# Fitting a nanobody to a polar patch on a MerR family regulator

An aspartate sat partway along a helix of the target, a MerR family transcriptional regulator from Burkholderiales. With leucines and glutamates on the same helix and an arginine and a loop nearby, it belonged to a patch that mixed charge, greasy surface and exposed backbone.

Target sequence: MSTSHYPFYEPAELLEQAVLDLHELARHCCTSPQWVIEHVQTGVISYDNEGQLREISHEQWRFSSQTLVRARRIAQLEHSFDADPQLAALTTDLIEEVQQLRRKLKNLQG

Starting nanobody: QVQLVESGGGMVQPGGSLRLSCAASGFTFSEYNMSWVRRAPGKGPEWVSYIRYDGRTKLYADSVKGRFTISRDNAKNTLYLQMNSLKPEDTALYYCARGYGFTPGGAYWGQGTQVTVSS

A model of the two together, with the target as the first chain:
């Protein structure tokens, strides 16, 4: 609410403007294109361009900056803890929720 | 008050399919991650599947991968579980849970819907 203008910590305008393909996402995550393909296919990561095409090839996938931030955290957890991809994704979502709850609590405390 | 109401359970033969629904009210459904949890007779709860609030992450227990599909419709405040290729081992009371489902949270679970897979 108080940050509806999306402050720039790199990610806010990345959410609206950055459009990464498969190879750019892999590079920014320090992973391989195959890593990205497997993570999309298993549902751990999703591409952000929902076209009307029935079958979108891997090269047509586009990823938002929000997905990049998320994918980088997943990759870091997999690397640092040798975590299973599903555990890394779940942990990433838990971290985001804790951050949101802490912000809401601070706002209630004034 | 948070309310979660599961439906769609029933009796089915092995190899059959069922689609569970969970109607949510009393909170902003589109802001919350959701899970399915099941409890087989005489056993403790088992996490089945998870979906992120925006649908970008879908996770499955190894025992159901490839057979179950979780989805959500945020416009209808409804969570779904499509269960295909059902096995007798899938017999359980299935609960819709707000959040991650591996922490007990009575107020954030529904009453459950029974799925029975038998010849």
């Amino acid at each position: 609410m108080s940050t509806s203008h999306y402050p720039f910590y790199e990610p806010a305008e990345l959410l609206e403007q950055a459009v990464l393909d498969l190879h750019e996402l892999a590079r920014h995550c320090c992973t391989s294109p195959q890593w990205v393909i497997e993570h999309v296919q298993t549902g751990v990561i999703s591409y952000d361009n929902e076209g009307q095409l029935r079958e979108i090839s891997h090269e047509q996938w586009r990823f938002s900056s929000q997905t990049l931030v998320r994918a980088r955290r997943i990759a870091q957890l997999e690397h640092s803890f040798d975590a299973d991809p599903q555990l890394a994704a779940l942990t990433t979502d838990l971290i985001e929720e804790v951050q949101q709850l802490r912000r809401k609590l601070k706002n209630l405390q004034g | 008050q948070v309310q979660l109401v599961e439906s769609g359970g029933g009796m089915v033969q092995p190899g059959g399919s069922l689609r569970l629904s969970c109607a949510a009210s009393g909170f902003t459904f589109s802001e919350y991650n959701m899970s399915w949890v099941r409890r087989a007779p005489g056993k403790g709860p088992e996490w089945v599947s998870y979906i992120r609030y925006d649908g970008r992450t879908k996770l499955y227990a190894d025992s159901v991968k490839g057979r179950f599909t979780i989805s959500r419709d945020n416009a209808k405040n409804t969570l779904y579980l499509q269960m295909n290729s059902l096995k007798p081992e899938d017999t359980a009371l299935y609960y819709c849970a707000r959040g991650y489902g591996f922490t007990p949270g009575g107020a954030y679970w529904g009453q459950g819907t029974q799925v029975t897979v038998s010849s």

At each step, a script made one substitution in the running best, and only improvements were carried forward. All structures and outcomes here were computed, with each design judged at its predicted interface, and none was measured. Residues are numbered sequentially along each chain, not by an antibody scheme, and CDR1 to CDR3 are the nanobody's binding loops.

## Positions 57 and 101, in CDR2 and CDR3

The first step, T to V at position 57 in CDR2, was predicted to be damaging. Valine kept threonine's branched shape but replaced its hydroxyl with a methyl group. Neither this variant nor the starting design could be placed reliably on the target, so no contact explained the difference.

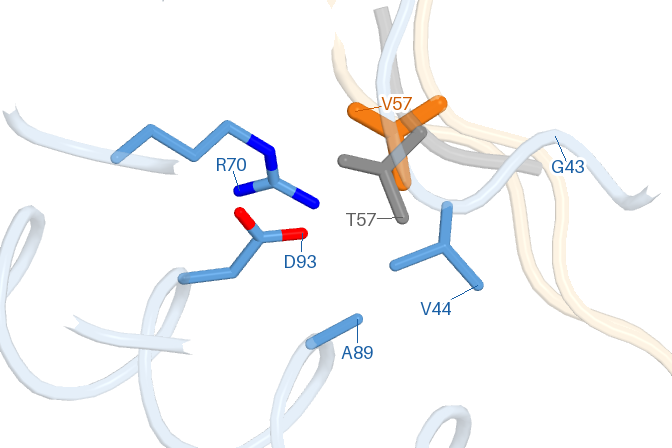
T to V at position 57, with the old side chain in gray, the new one in orange and target residues G43, V44, R70, A89 and D93 in blue. The close-ups each come from a single predicted structure, whose polar contacts are dashed; the discussion ignores those that don't recur across predictions.

G to P at position 101, in CDR3, was predicted to be advantageous and became the running best. The complex now had a credible arrangement, with the binder's P101 resting against the target's L90. Proline restricts a backbone that glycine leaves flexible, so it may have steadied the loop while offering the leucine a nonpolar partner.

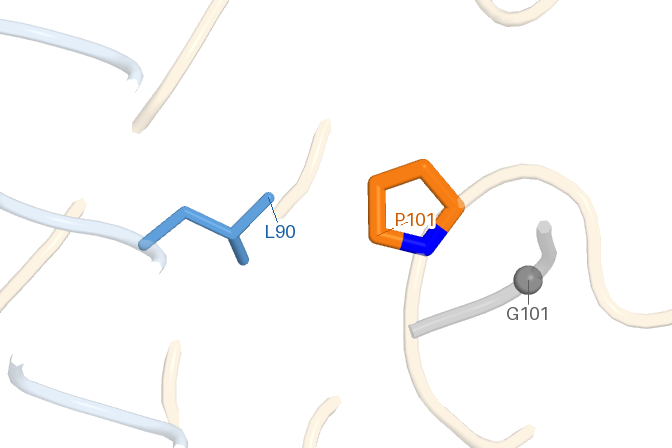
G to P at position 101, beside target L90.

## CDR2 and the target's helices

Next came T to G at position 57, which was predicted to be severely damaging. In the running best, the threonine had hydrogen-bonded to the target's R70 and D93 and lain against D93. With glycine, the nanobody had no dependable placement, suggesting that this version of the loop relied on the threonine's contacts.

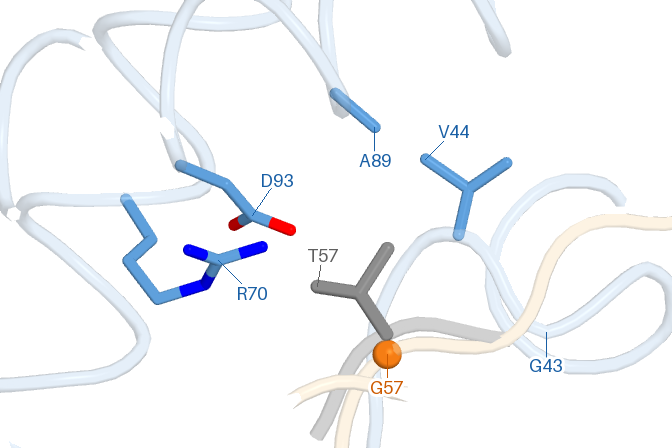
T to G at position 57, overlaid on the earlier design's pose, with target G43, V44, R70, A89 and D93.

Y to R at position 53 was predicted to be damaging. The tyrosine had formed a hydrogen bond with the target's Q100, whereas the arginine variant's position on the target was uncertain. A positive charge might seem suited to an acidic helix, but it apparently could not replace a rigid ring with a polar tip.

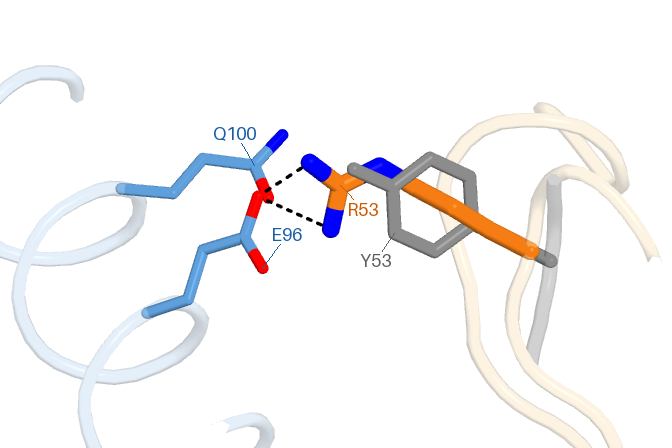
Y to R at position 53, with target E96 and Q100.

For Y to F at position 50, the predicted effect was strongly damaging. The binder's Y50 had touched the target's L90 and hydrogen-bonded to its D93, and with phenylalanine no convincing complex emerged. Only the hydroxyl had been removed, which pointed to the bond with the aspartate as the important loss.

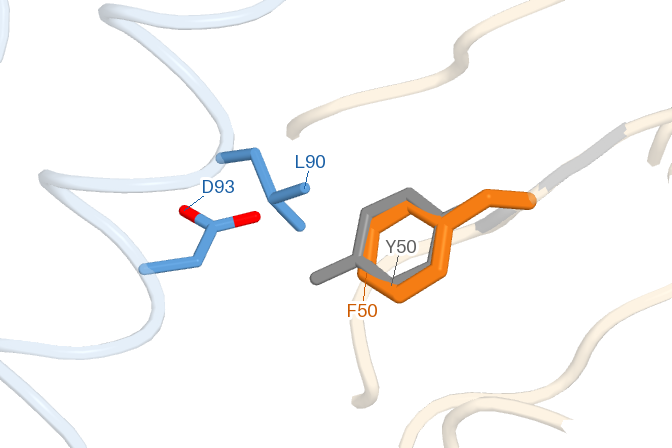
Y to F at position 50, overlaid on the earlier design's pose, with target L90 and D93.

R to K at position 52 was also predicted to be highly damaging. The binder's arginine had made salt bridges with the target's D93 and E96, and had pressed against D93 and R70 despite sharing the latter's charge. Lysine kept the positive charge, yet the model could no longer settle on a binding mode. Arginine's flat guanidinium group probably supplied a shape and a spread of hydrogen bond donors that lysine's compact tip lacked.

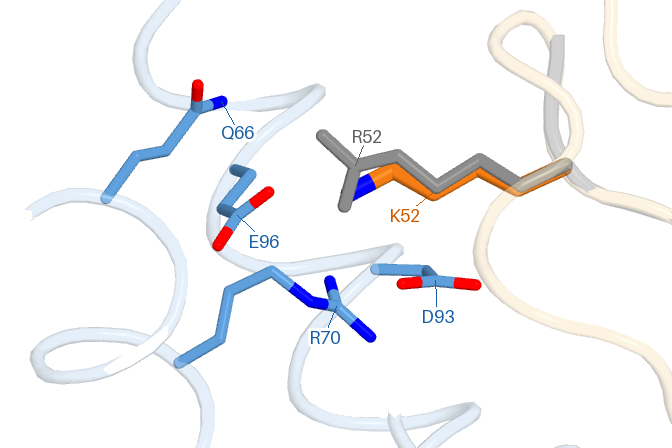
R to K at position 52, overlaid on the earlier design's pose, with target Q66, R70, D93 and E96.

The following step, T to W at position 57, was predicted to be very damaging. It removed the hydroxyl that had served the target's R70 and D93, and left no trustworthy structure to inspect. The large indole ring may simply have had too little room.

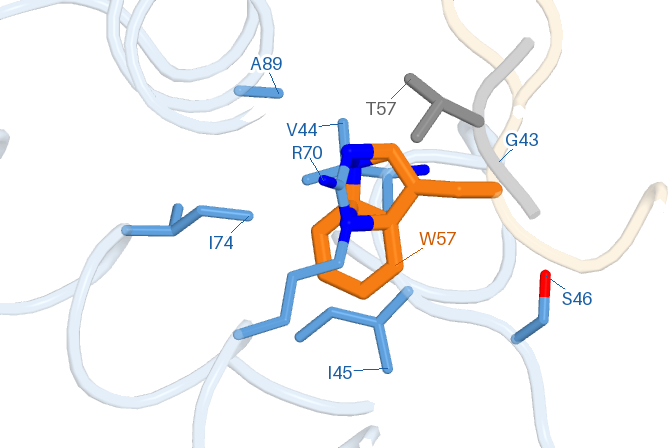
T to W at position 57, with target G43 to S46, R70, I74 and A89.

Y to Q at position 50 was predicted to be severely damaging. Glutamine can form hydrogen bonds, but it is shorter and more flexible than tyrosine, and the variant could not be docked with confidence. Together with the phenylalanine result, this suggested that reaching the target's D93 took both a polar group and a stiff ring to hold it out.

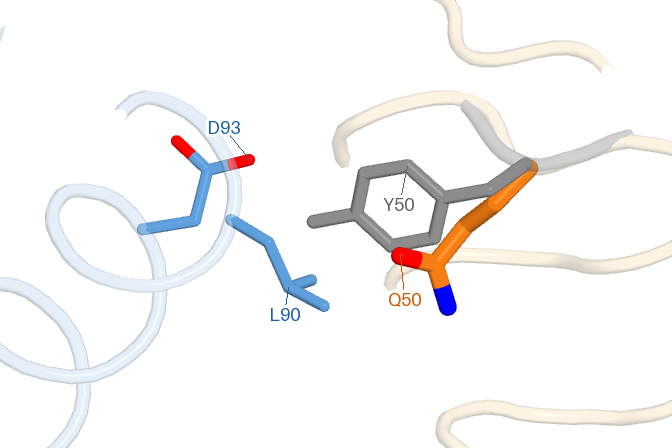
Y to Q at position 50, overlaid on the earlier design's pose, with target L90 and D93.

## Positions 33 and 52, facing the acidic residues

In CDR1, N to R at position 33 was predicted to be damaging. The asparagine had only grazed the target's E97, while arginine leaned on D93 and formed salt bridges with D93 and E97. Elsewhere, however, the binder's Y50 came away from the target's L90, and the binder's T57 lost its hydrogen bond and packing with D93. The new salt bridges seemed to come at the expense of the existing fit around that aspartate.

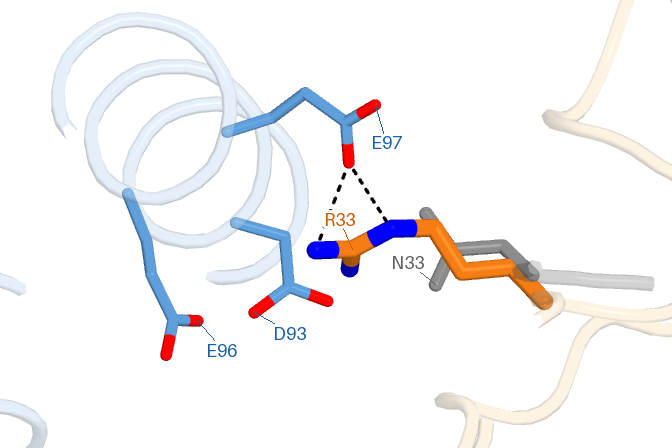
N to R at position 33, with target D93, E96 and E97.

Back in CDR2, R to S at position 52 was predicted to be strongly damaging, and the modelled complex became unreliable. Serine was presumably too short to span the target's R70, D93 and E96 as the arginine had.

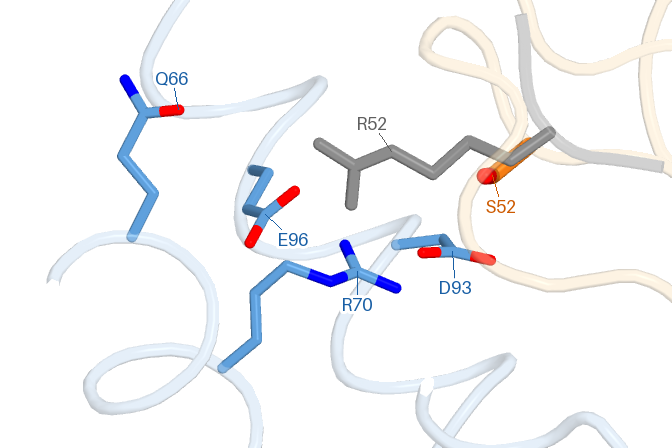
R to S at position 52, with target Q66, R70, D93 and E96.

R to H at position 52 was predicted to be tolerated, with essentially no change, so the running best kept arginine. Histidine still lay against the target's R70 and D93, and it traded the salt bridges for hydrogen bonds to R70 and E96. The binder's Y50 gained packing with D93 and its Y53 gained packing and a hydrogen bond with E96, while its T57 let go of D93. Set beside lysine and serine, histidine suggested that a flat, hydrogen-bonding group mattered more here than a full positive charge.

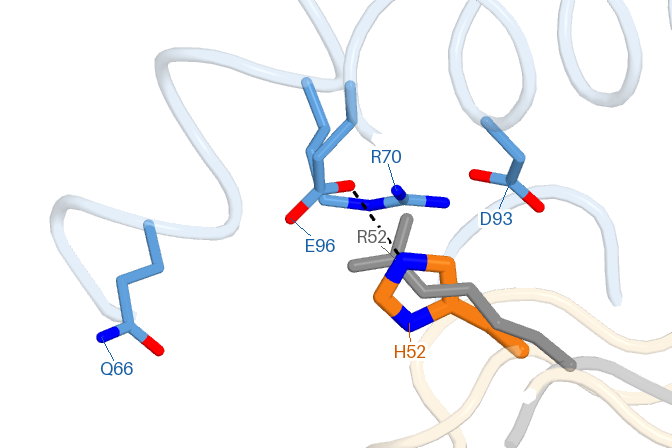
R to H at position 52, with target Q66, R70, D93 and E96.

## The CDR2 turn and the target's loop

G to S at position 55 was predicted to be advantageous, and it joined P101 in the running best. Glycine had merely brushed S46 in the target's loop, but the new serine hydrogen-bonded to that residue through its backbone. The binder's Y50 meanwhile lost its contact with the target's L90. Since the new bond came from the main chain, serine may have helped by favoring a suitable shape for the turn.

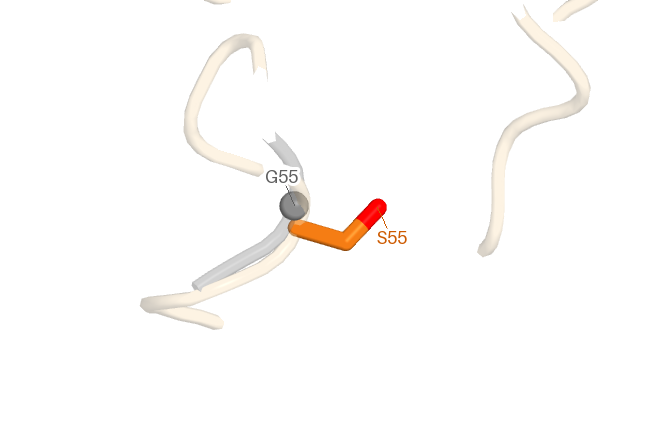
G to S at position 55, with no target residue close enough to be drawn.

T to G at position 57, tried again on this new background, was predicted to be advantageous and was carried forward. Glycine gave up the threonine's hydrogen bonds to the target's R70 and D93, and only skimmed G43, V44, S46 and R70. The gains lay with its neighbors. The binder's R56 exchanged a backbone hydrogen bond to the target's S46 for one joining their main chains, Y50 settled against the target's D93, and Y53 bonded to the target's E96.

The same substitution had been severely damaging in the earlier prediction, and the backgrounds differed only at position 55. With S55 supporting the turn, removing the side chain at 57 plausibly let CDR2 sit more snugly instead of leaving it unanchored.

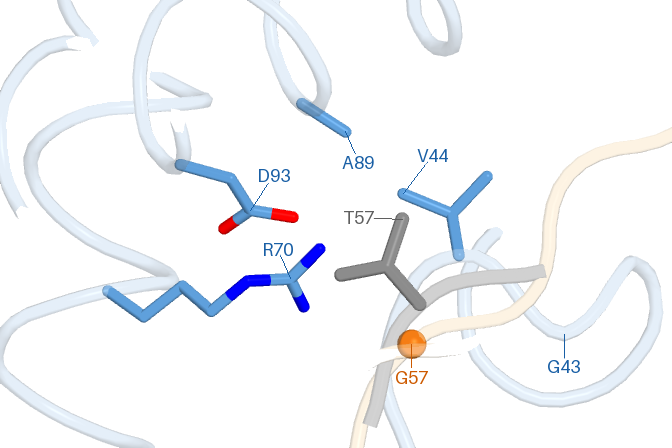
T to G at position 57, with target G43, V44, R70, A89 and D93.

## Position 103, on the periphery

In CDR3, T to D at position 103 was predicted to be advantageous and entered the running best. Neither residue made a consistent contact with the target, and the binder's Y100 lost its packing with the target's L90 and its hydrogen bond to the backbone of D93. The contacts did not explain this gain.

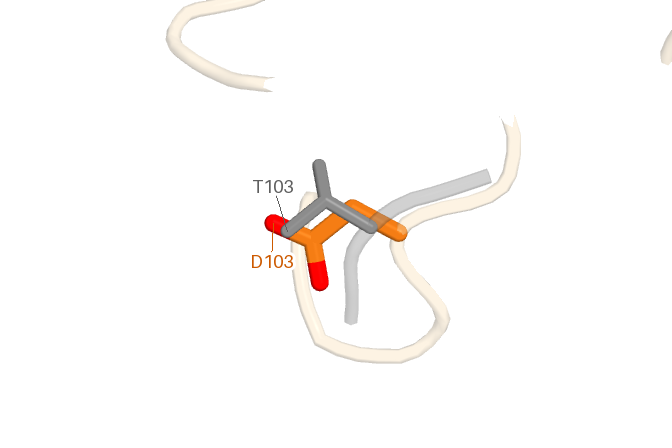
T to D at position 103, with no target residue close enough to be drawn.

## Positions 56, 57 and 100, from loop to helix

G to T at position 57 was predicted to be highly damaging. The restored threonine recovered its hydrogen bonds to the target's R70 and D93, and the binder's Y100 regained contact with L90. But the binder's R52 no longer nestled against R70 and D93, and its Y53 lost the bond to E96. In this setting, threonine appeared to make its own contacts by displacing more valuable ones.

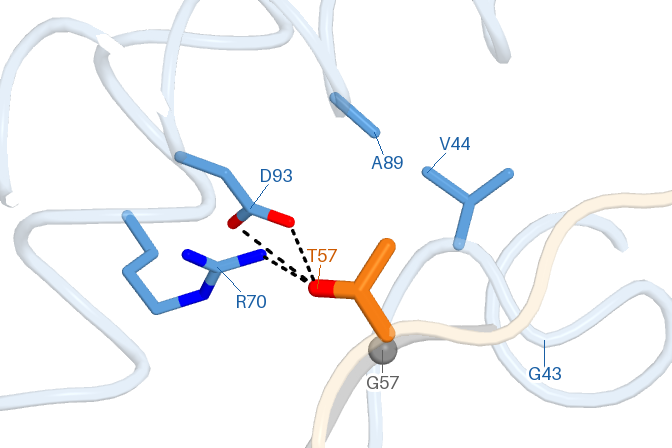
G to T at position 57, with target G43, V44, R70, A89 and D93.

Next door, R to Y at position 56 was predicted to be severely damaging. The arginine's side chain had made a salt bridge with the target's D48 and a hydrogen bond with T67, while its backbone bonded to S46 and R70. Tyrosine rested on S46 and kept the backbone bond to R70, but the other links disappeared, as did the bond from the binder's S55 to S46. Renewed contact between the binder's Y100 and the target's L90 did not compensate. A neutral ring seemed a poor match for this polar, acidic stretch of loop.

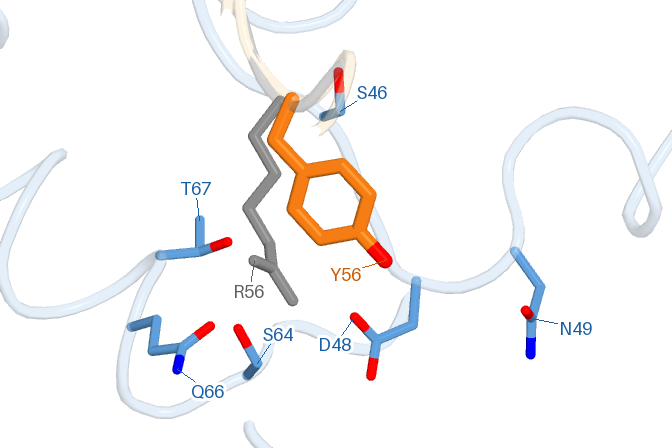
R to Y at position 56, with target S46, D48, N49, S64, Q66 and T67.

In CDR3, Y to F at position 100 was predicted to be tolerated, leaving the design about level, and tyrosine stayed. Both rings lay along the target's D93, L94 and E97. Phenylalanine lost the hydrogen bond to E97 and added contact with L90. Here the ring appeared to do most of the work, in contrast to position 50, where removing the same hydroxyl had been costly.

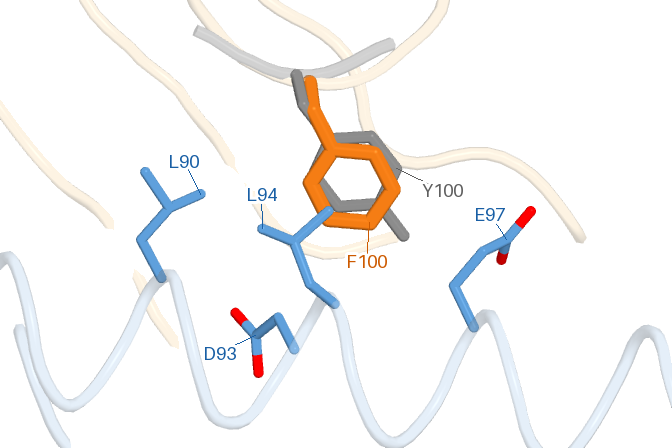
Y to F at position 100, with target L90, D93, L94 and E97.

For G to K at position 57, the predicted result was very damaging. Glycine had fitted close to the target's loop and R70, and the lysine variant had no well-defined placement. Crowding was a likely cause, perhaps worsened by repulsion from that arginine.

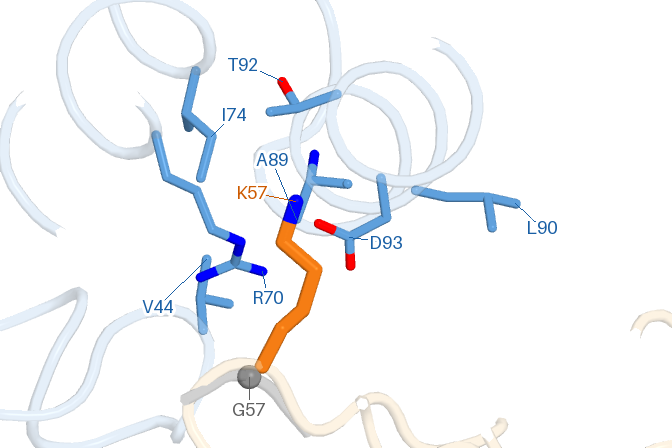
G to K at position 57, overlaid on the earlier design's pose, with target residues including V44, R70, A89 and D93.

G to W at position 57 was likewise predicted to be strongly damaging, again without a reliable complex. Threonine, lysine and tryptophan differ widely in chemistry, so their shared outcome on this background suggested a shortage of space.

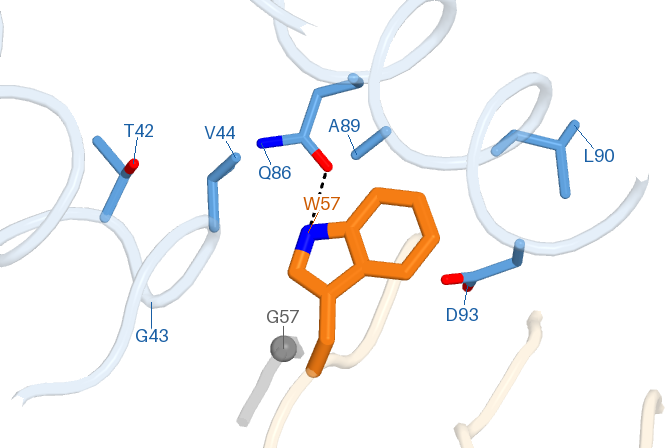
G to W at position 57, with target T42 to V44, Q86, A89, L90 and D93.

## The whole interface

The best design overall carried G to S at position 55, T to G at position 57, G to P at position 101 and T to D at position 103. It was predicted to be far better than the start, although its modelled interface was only moderately confident.

Final nanobody: QVQLVESGGGMVQPGGSLRLSCAASGFTFSEYNMSWVRRAPGKGPEWVSYIRYDSRGKLYADSVKGRFTISRDNAKNTLYLQMNSLKPEDTALYYCARGYPFDPGGAYWGQGTQVTVSS

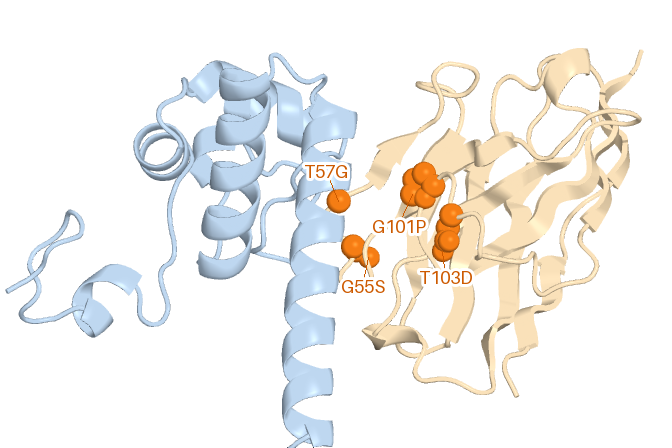
The final complex, with the target in pale blue, the binder in pale orange and the side chains that differ from the start as orange spheres.

The predictions favored a binder that engaged this target mainly through CDR2. Facing the target's R70, D93 and E96, they preferred a tyrosine with its hydroxyl at binder position 50, a flat hydrogen-bonding side chain such as arginine or histidine at 52, and tyrosine over arginine at 53. Along the target's loop, they favored serine at 55 and arginine at 56, with backbones bonded to S46 and the arginine paired with D48. Once S55 was present, glycine was the best residue tried at 57.

The binder's K58, L59 and Y60 extended the interface to the target's G43, Q86 and L90, but were never varied. In CDR3, the models favored proline at 101 against the target's L90, accepted either tyrosine or phenylalanine at 100, and preferred aspartate to threonine at 103 for reasons that remained unclear.

The predictions argued against bulk at 57, lysine or serine at 52, tyrosine in place of R56, and an arginine at 33 competing for the target's D93. They favored preserving the fit of the whole CDR2 loop over adding contacts at any one position.